Interviewer: Our target is a DUF2383 domain-containing protein, possibly just one domain of it. The site is mostly helical, with methionines, leucines and aromatic residues alongside several positive charges. The binder is a three-helix miniprotein of 67 residues.

The target sequence is: MHMDAHEVKTLNQLLEGQYMGIHSYDHFLEHLSEESSLYDTMTAINHDLERHASLLAARIEALDGVPLKSEGTMGTIQRWLGELFDRPHGEEDILKHAIKGENMYGIRMSEKIARQGLDEESLQLVHRIIDEQREHVDQLKKKLHH

The starting binder is: MPRRLSDETTRRALDVLERVVDSSDDDDPLTTVTAIHHLEDLEERAEGGGEEIRSLLDRAERMWDRA

This is the structural model for those sequences.
Amino acid sequence: MHMDAHEVKTLNQLLEGQYMGIHSYDHFLEHLSEESSLYDTMTAINHDLERHASLLAARIEALDGVPLKSEGTMGTIQRWLGELFDRPHGEEDILKHAIKGENMYGIRMSEKIARQGLDEESLQLVHRIIDEQREHVDQLKKKLHH
Amino acid sequence: MPRRLSDETTRRALDVLERVVDSSDDDDPLTTVTAIHHLEDLEERAEGGGEEIRSLLDRAERMWDRA
């Protein structure tokens, strides 16, 4: 019905945000030594985002929608702007970028979407994503201040 | 410490970000939040154009609040 189409669109926006995060962490990990104290932390976070993306895709399919498979046009724009601003320099800069991405594409997006009339099952998934990404921010902030 | 951006780079980024903000609407929070993210980065790194950056950022934040 009309609500299912809106819900699918809404969940796909969050899914696209998770892909933007996943690709950012892939990029950060390419610039970190495997011996870096951040490597295992960022690998575990990226794995969580992949799990979020899988759960969102499954939920969208359950609503008879078609889940996005990539970050799409907005991710391309984000990468272009990132190259224009400078690449991250060093572990502190990587940490600051990761924290901002988690806050913007994960937490702020999920909080906005939670207010848009999702059914109970979708809302539970969105709240799980919020809780986990808040934990990511806490982990990253501890590394930044350590 | 983040590097400061040249005036040319700042203007190019502003041109792109203004078009991103102009393309946003009430049911496109991802586009709006992407603009906010990069406008905040630009405000932190730009040497000049601060009033223009802040004005566009305020506009994007108002769009976010409405979405």
């Amino acid at each position: 019905m009309h609500m299912d189409a809106h819900e699918v669109k809404t969940l796909n926006q969050l899914l696209e945000g998770q892909y933007m995060g996943i690709h950012s962490y892939d990029h950060f990990l390419e610039h970190l030594s495997e011996e870096s104290s951040l490597y295992d932390t960022m690998t575990a976070i990226n794995h969580d985002l992949e799990r979020h993306a899988s759960l969102l895709a499954a939920r969208i399919e359950a609503l008879d929608g078609v889940p996005l498979k990539s970050e799409g046009t907005m991710g391309t724009i984000q990468r272009w702007l990132g190259e224009l601003f400078d690449r991250p320099h060093g572990e502190e800069d990587i940490l600051k970028h990761a924290i901002k991405g988690e806050n913007m594409y994960g937490i702020r997006m999920s909080e906005k979407i939670a207010r848009q009339g999702l059914d109970e099952e979708s809302l539970q998934l969105v709240h799980r994503i919020i809780d986990e990404q808040r934990e990511h921010v806490d982990q990253l902030k501890k590394k930044l201040h350590h | 410490m983040p590097r400061r951006l040249s005036d040319e780079t700042t203007r190019r980024a502003l041109d792109v970000l203004e078009r991103v903000v102009d393309s946003s609407d009430d049911d496109d929070p991802l586009t709006t939040v992407t603009a906010i993210h990069h406008l905040e980065d630009l405000e932190e790194r730009a040497e000049g154009g601060g009033e223009e950056i802040r004005s566009l950022l305020d506009r994007a934040e108002r769009m976010w609040d409405r979405a």

How should we read the comparisons?

Designer: All structures and binding outcomes here are computed, not measured. Each mutant is compared with the parent, meaning the best design so far.

Interviewer: In the binder's second helix, Leu42 rests against target Phe85. What do you predict for leucine 42 to tryptophan?

Designer: Probably weaker engagement, so leucine stays. The mutant has no reliable modelled position on the target. The large indole may not fit the space beside Phe85.

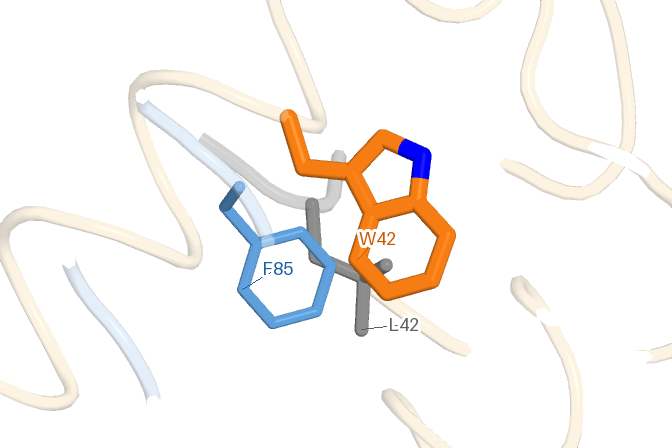
Leucine 42 to tryptophan near target Phe85, with the old side chain gray, the new one orange and target residues blue. Here and below, any dashes link polar atoms that lie close in one sampled model; the description keeps to bonds found in a majority of the models.

Interviewer: Binder Leu17, in the first helix, touches target Leu81. Does leucine 17 to phenylalanine raise, lower or preserve binding?

Designer: It lowers predicted binding, and the parent stands. No dependable complex emerges, so I can only infer that a rigid ring suits this contact less well than leucine.

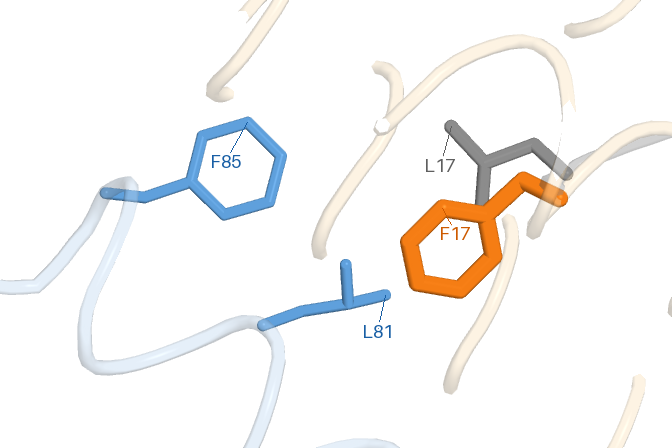
Leucine 17 to phenylalanine, with target Leu81 and Phe85.

Interviewer: Binder Glu40, in the second helix, lies against target Lys100 and forms a salt bridge with it. Does glutamate 40 to asparagine improve recognition?

Designer: No, predicted recognition is about the same, so glutamate remains. Asn40 only grazes target Met104, but binder Glu44 now pairs with Lys100, which may offset part of the loss.

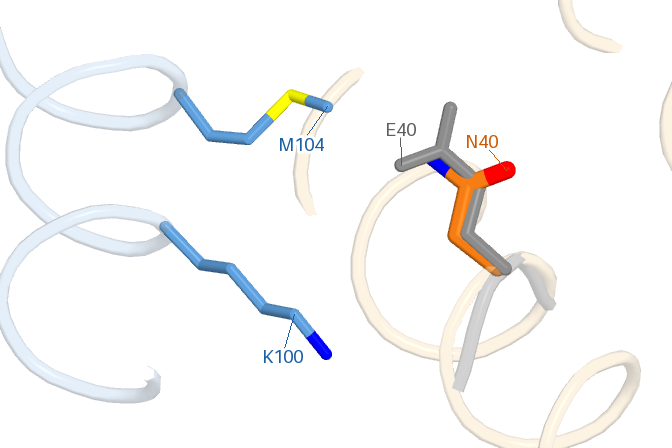
Glutamate 40 to asparagine, with target Lys100 and Met104.

Interviewer: Early in that helix, Pro29 contacts target Gln13, Met109 and Lys112. Can proline 29 to threonine be regarded as beneficial?

Designer: No, it is predicted to be inconsequential and isn't kept. Thr29 still touches Lys112, makes a backbone hydrogen bond to Gln13 and hydrogen bonds to target Gln116. Losses elsewhere, including binder Glu61's salt bridge to target Arg108, may cancel those gains.

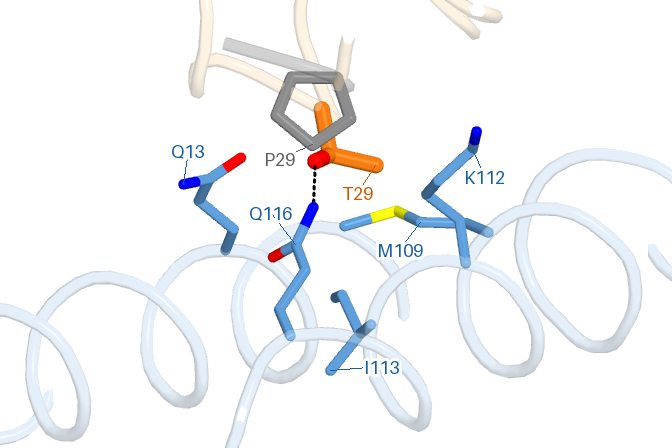
Proline 29 to threonine, with target Gln13, Met109, Lys112 and Gln116.

Interviewer: Binder Ile36, also in the second helix, just brushes target Met104 and Arg108. How would isoleucine 36 to aspartate change the interaction?

Designer: It would be expected to weaken it greatly, so isoleucine stays. The binder's placement becomes uncertain. Although Arg108 offers a positive charge, stripping water from a carboxylate beside methionine may be costly, and aspartate is a poor helix former.

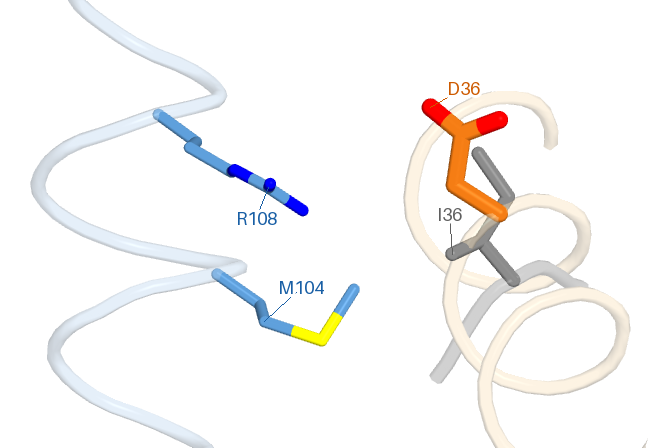
Isoleucine 36 to aspartate, with target Met104 and Arg108.

Interviewer: On the same helix, His38 sits against target Gln78, Leu81 and Phe85. How does histidine 38 to phenylalanine look for binding?

Designer: Promising: predicted binding improves, and this mutant becomes the parent. Phe38 meets the same residues, and its greater nonpolar surface probably suits Leu81 and Phe85. Nearby, binder Ile36 settles against target Met104 and binder His37 hydrogen bonds to target Tyr105, though binder Asp41 loses its salt bridge to target Lys100.

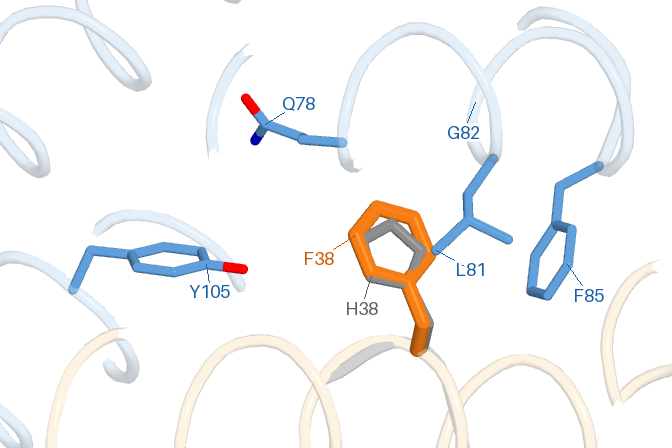
Histidine 38 to phenylalanine, with target Gln78, Leu81 and Phe85.

Interviewer: Asp27, in a binder loop, makes a salt bridge with target Lys9 and a backbone hydrogen bond to target Gln13. What do you predict for aspartate 27 to phenylalanine?

Designer: Probably weaker engagement, so it is dropped. Phe27 loses both interactions and only skims target Gln116. This loop seems better served by a charge partner for Lys9 than by a ring with little to lean on.

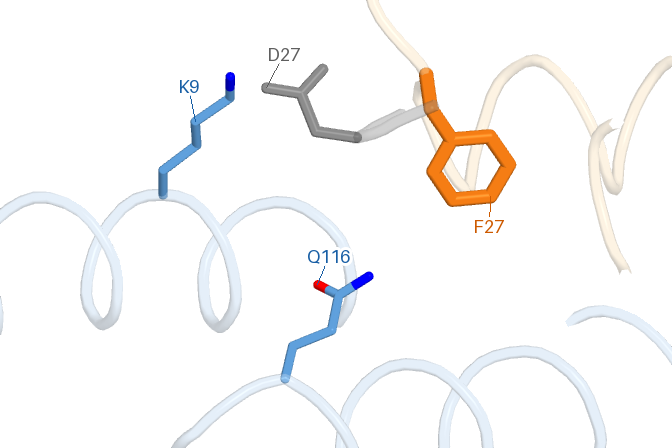
Aspartate 27 to phenylalanine, with target Lys9 and Gln116.

Interviewer: Trp64, in the binder's third helix, lies across target Arg108, Met109 and Lys112, with a backbone hydrogen bond to that lysine. Does tryptophan 64 to threonine raise, lower or preserve binding?

Designer: It sharply lowers predicted binding, and tryptophan stays. No trustworthy bound arrangement appears. Threonine is presumably too small to cover the methionine and the hydrocarbon stems of the charged residues.

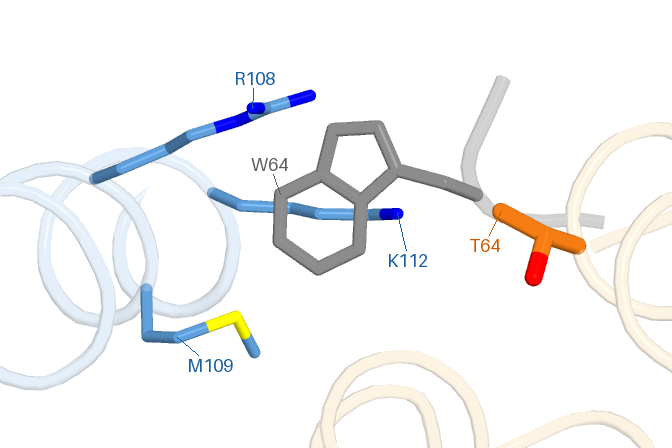
Tryptophan 64 to threonine, with target Arg108, Met109 and Lys112.

Interviewer: Binder Ala13, in the first helix, touches target Phe85. Does alanine 13 to valine improve recognition?

Designer: No, predicted recognition worsens greatly, so alanine remains. The mutant cannot be placed with confidence. There may be room for only a methyl group here, and valine's branching close to the backbone is also less favorable in helices.

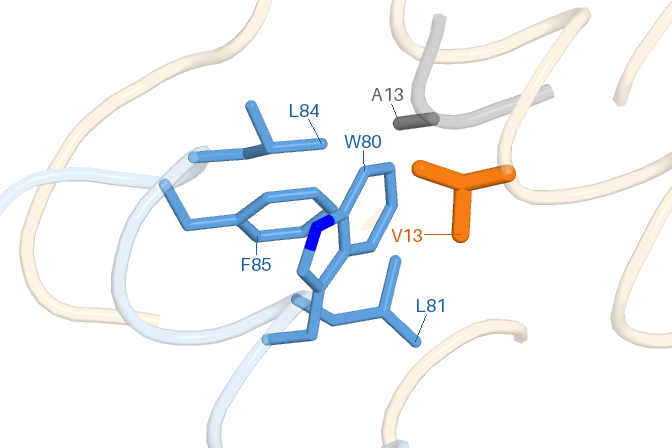
Alanine 13 to valine, with the mutant laid onto the parent's pose beside target Trp80, Leu81, Leu84 and Phe85.

Interviewer: At the binder's tail, Ala67 makes a backbone hydrogen bond to target Lys112. Is alanine 67 to aspartate beneficial?

Designer: No, it makes little predicted difference and isn't carried forward. A salt bridge to Lys112 replaces the hydrogen bond. Trading one polar contact for another at a chain end probably gains little.

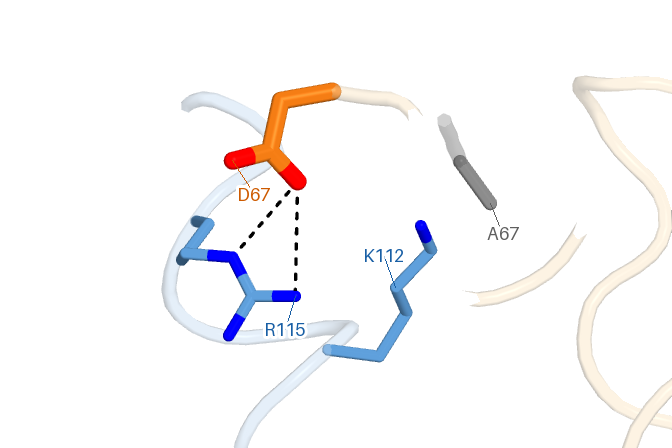
Alanine 67 to aspartate, with the parent laid onto the mutant's pose beside target Lys112 and Arg115.

Interviewer: Back in the second helix, binder Phe38 contacts target Gln78, Leu81 and Phe85. How would phenylalanine 38 to isoleucine change the interaction?

Designer: It is predicted to weaken it, so phenylalanine stays. Ile38 keeps those neighbors, but among other shifts, binder Arg12, Val16 and Leu30 lose contact with target Leu84, Leu81 and Met74, respectively. Being hydrophobic seems insufficient, and the branched shape may alter how the helices sit.

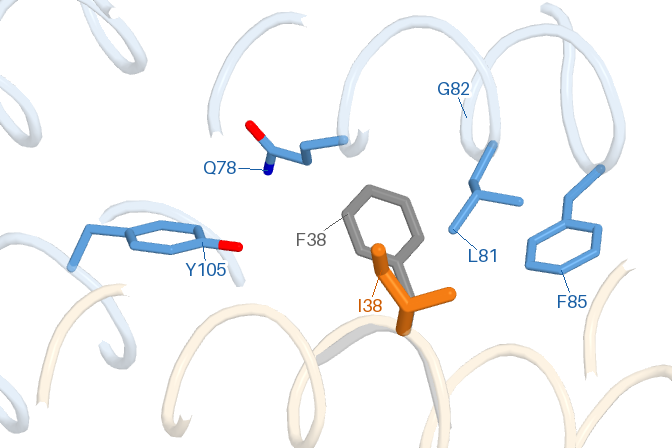
Phenylalanine 38 to isoleucine, with target Gln78, Leu81 and Phe85.

Interviewer: In this parent, Ile36 rests on target Met104. How does isoleucine 36 to valine look?

Designer: Poor; computed binding deteriorates, and isoleucine is retained. Val36 still touches Met104, so the contacts alone don't explain it. With one carbon fewer, valine may bury less nonpolar surface, a need that would also fit the aspartate result.

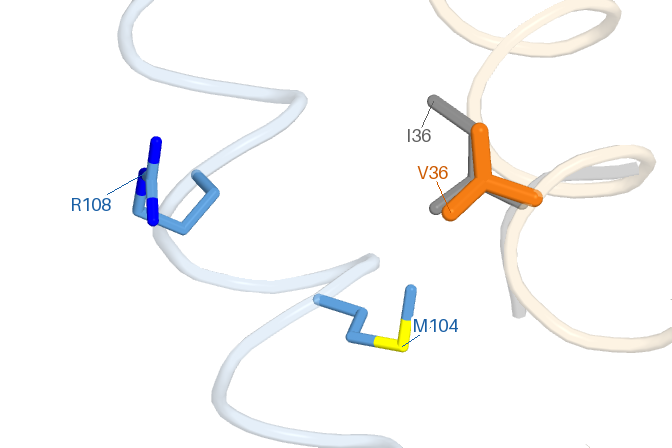
Isoleucine 36 to valine, with target Met104 and Arg108.

Interviewer: Take binder Phe38 again, against target Gln78, Leu81 and Phe85. What do you predict for phenylalanine 38 to lysine?

Designer: Probably no change in engagement, and the parent stands. Lys38 lets go of Gln78 but still meets Leu81 and Phe85. Its long hydrocarbon stem may stand in for the ring, suggesting that reach and shape matter more than aromaticity.

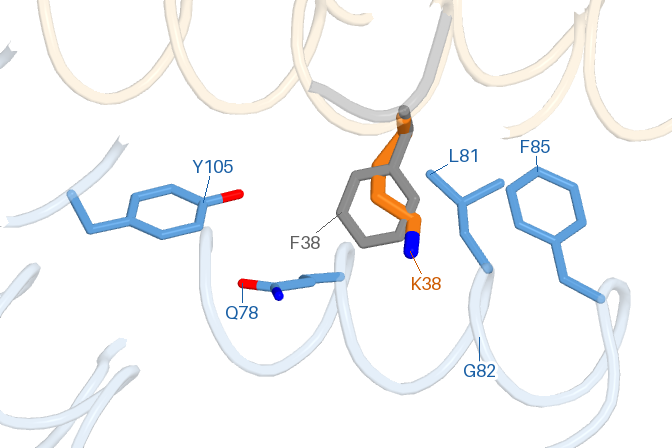
Phenylalanine 38 to lysine, with target Gln78, Leu81 and Phe85.

Interviewer: Binder Leu42 still leans on target Phe85. Does leucine 42 to aspartate raise, lower or preserve binding?

Designer: It lowers predicted binding severely and is discarded. There is no reliable complex to inspect, but a charge beside that ring is probably unfavorable. Together with tryptophan, this points to a medium-sized nonpolar side chain here.

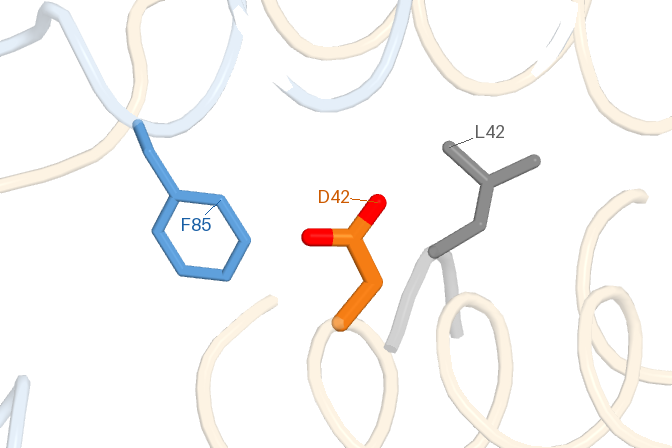
Leucine 42 to aspartate, with target Phe85.

Interviewer: Further along that helix, Arg45 touches target Phe85 and hydrogen bonds to its backbone. Does arginine 45 to lysine improve recognition?

Designer: No, predicted recognition is essentially unaffected, so arginine stays. Lys45 loses both contacts and only brushes target Asp86 and His97. The arginine's interactions may contribute little, or small packing shifts elsewhere may compensate.

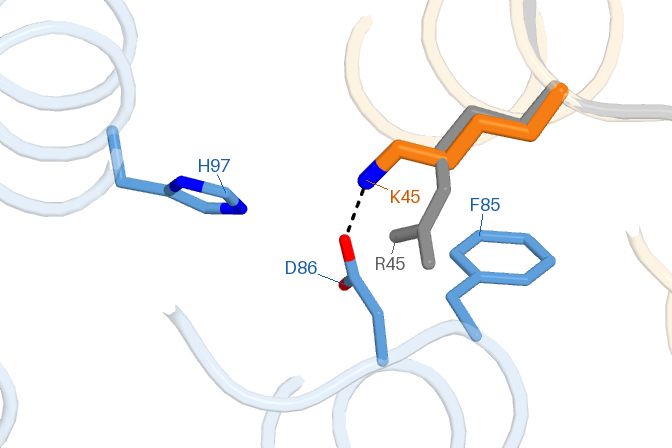
Arginine 45 to lysine, with target Phe85, Asp86 and His97.

Interviewer: Binder Leu30, early in the second helix, sits among target Gln13, Glu16, Met74, Tyr105 and Met109. Can leucine 30 to phenylalanine be considered beneficial?

Designer: No, it is predicted to be about neutral, and leucine remains. Phe30 adds target Gly17 and Met20 but gives up Met109. This spot seems able to accommodate a ring without rewarding it.

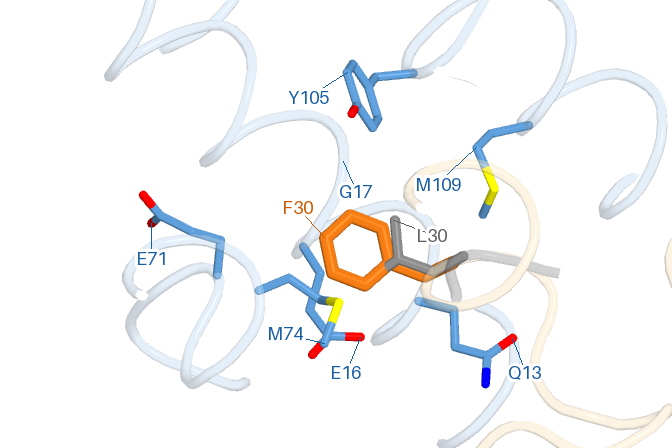
Leucine 30 to phenylalanine, with target Gln13, Glu16, Gly17, Met74, Tyr105 and Met109.

Interviewer: Binder Glu40 retains its salt bridge with target Lys100. How would glutamate 40 to alanine change the interaction?

Designer: It is expected to weaken it greatly, so glutamate stays. Ala40 makes no consistent target contact, and binder His37 loses its hydrogen bond to target Tyr105. Asparagine also gives up the salt bridge yet is tolerated, and binder Glu44 pairs with Lys100 in both mutants, so the bridge alone can't explain this. A polar side chain may matter, although the two mutants have different parents.

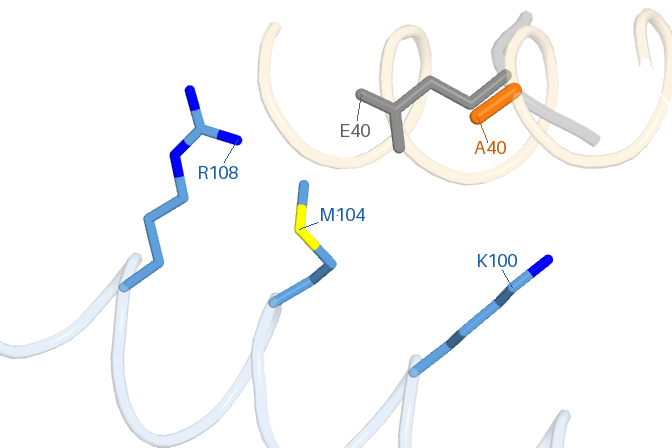
Glutamate 40 to alanine, with target Lys100, Met104 and Arg108.

Interviewer: Binder His37, midway along the second helix, contacts target Lys100, Met104 and Tyr105, hydrogen bonding to that tyrosine. How does histidine 37 to tyrosine look?

Designer: Promising: predicted binding improves, and this becomes the parent. Tyr37 keeps those neighbors, reaches target His97 and makes a backbone hydrogen bond to Lys100. Binder Thr34 takes over the hydrogen bond to Tyr105, while binder Asp41 gains a salt bridge to target Arg87 and a hydrogen bond to His97. The longer ring probably fills this space better and helps align nearby polar groups.

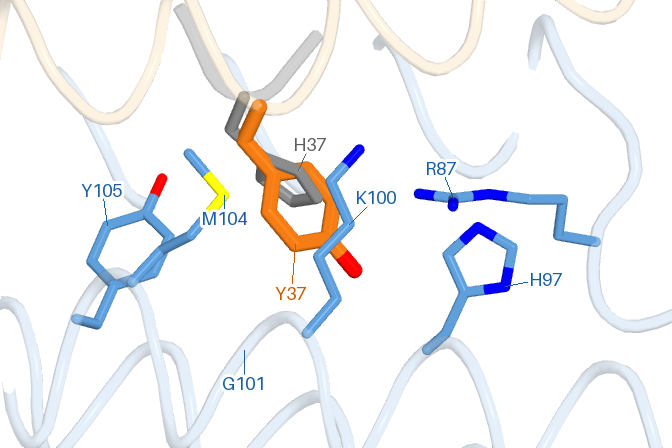
Histidine 37 to tyrosine, with target Arg87, His97, Lys100, Met104 and Tyr105.

Interviewer: Next door, binder Phe38 still meets target Gln78, Leu81 and Phe85. What do you predict for phenylalanine 38 to proline?

Designer: Probably much weaker engagement, so the parent stands. No convincing complex forms in the prediction. Proline lacks the backbone amide hydrogen that a helix uses, so it probably distorts the second helix as well as removing the ring's contacts.

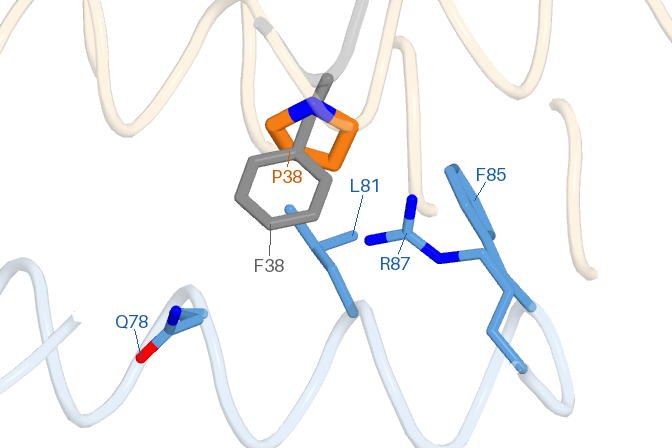
Phenylalanine 38 to proline, with the mutant laid onto the parent's pose beside target Gln78, Leu81, Phe85 and Arg87.

Interviewer: Which design comes out best overall?

Designer: The one combining histidine 38 to phenylalanine with histidine 37 to tyrosine. Its predicted binding is far better than the starting binder's, and its interface is modelled with confidence.

Its sequence is: MPRRLSDETTRRALDVLERVVDSSDDDDPLTTVTAIYFLEDLEERAEGGGEEIRSLLDRAERMWDRA

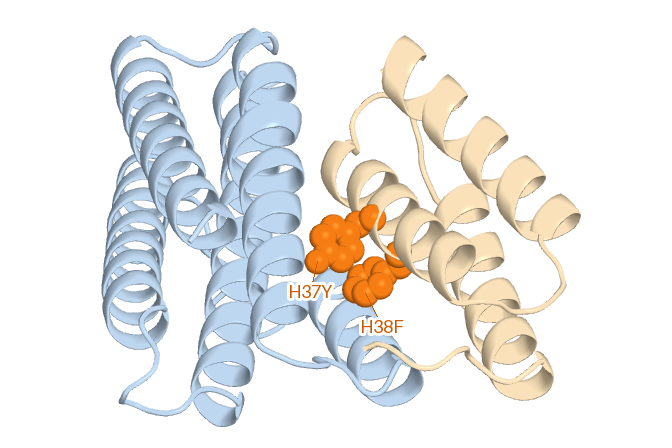
The whole final complex, with the target pale blue, the binder pale orange and the substituted Tyr37 and Phe38 side chains as orange spheres.

Interviewer: What does this target want from a binder?

Designer: The predictions favor an intact second helix presenting Tyr37 to target His97, Lys100, Met104 and Tyr105, and Phe38 to target Leu81 and Phe85. Position 38 seems to need nonpolar reach, which lysine can also supply. Around that center, they favor small Ala13 and medium-sized Leu17 and Leu42 against the same Leu81 and Phe85 patch, Ile36 on target Met104, and broad Trp64 across target Arg108, Met109 and Lys112.

Among the binder's polar positions, they favor Asp27 near target Lys9, and glutamate or perhaps another polar residue at 40. Binder positions 29, 30, 45 and 67 each tolerate the substitution tried. The predictions argue against extra bulk at 13, 17 or 42, aspartate at 36 or 42, trimming 36 or 64, alanine at 40, phenylalanine at 27, and isoleucine or especially proline at 38.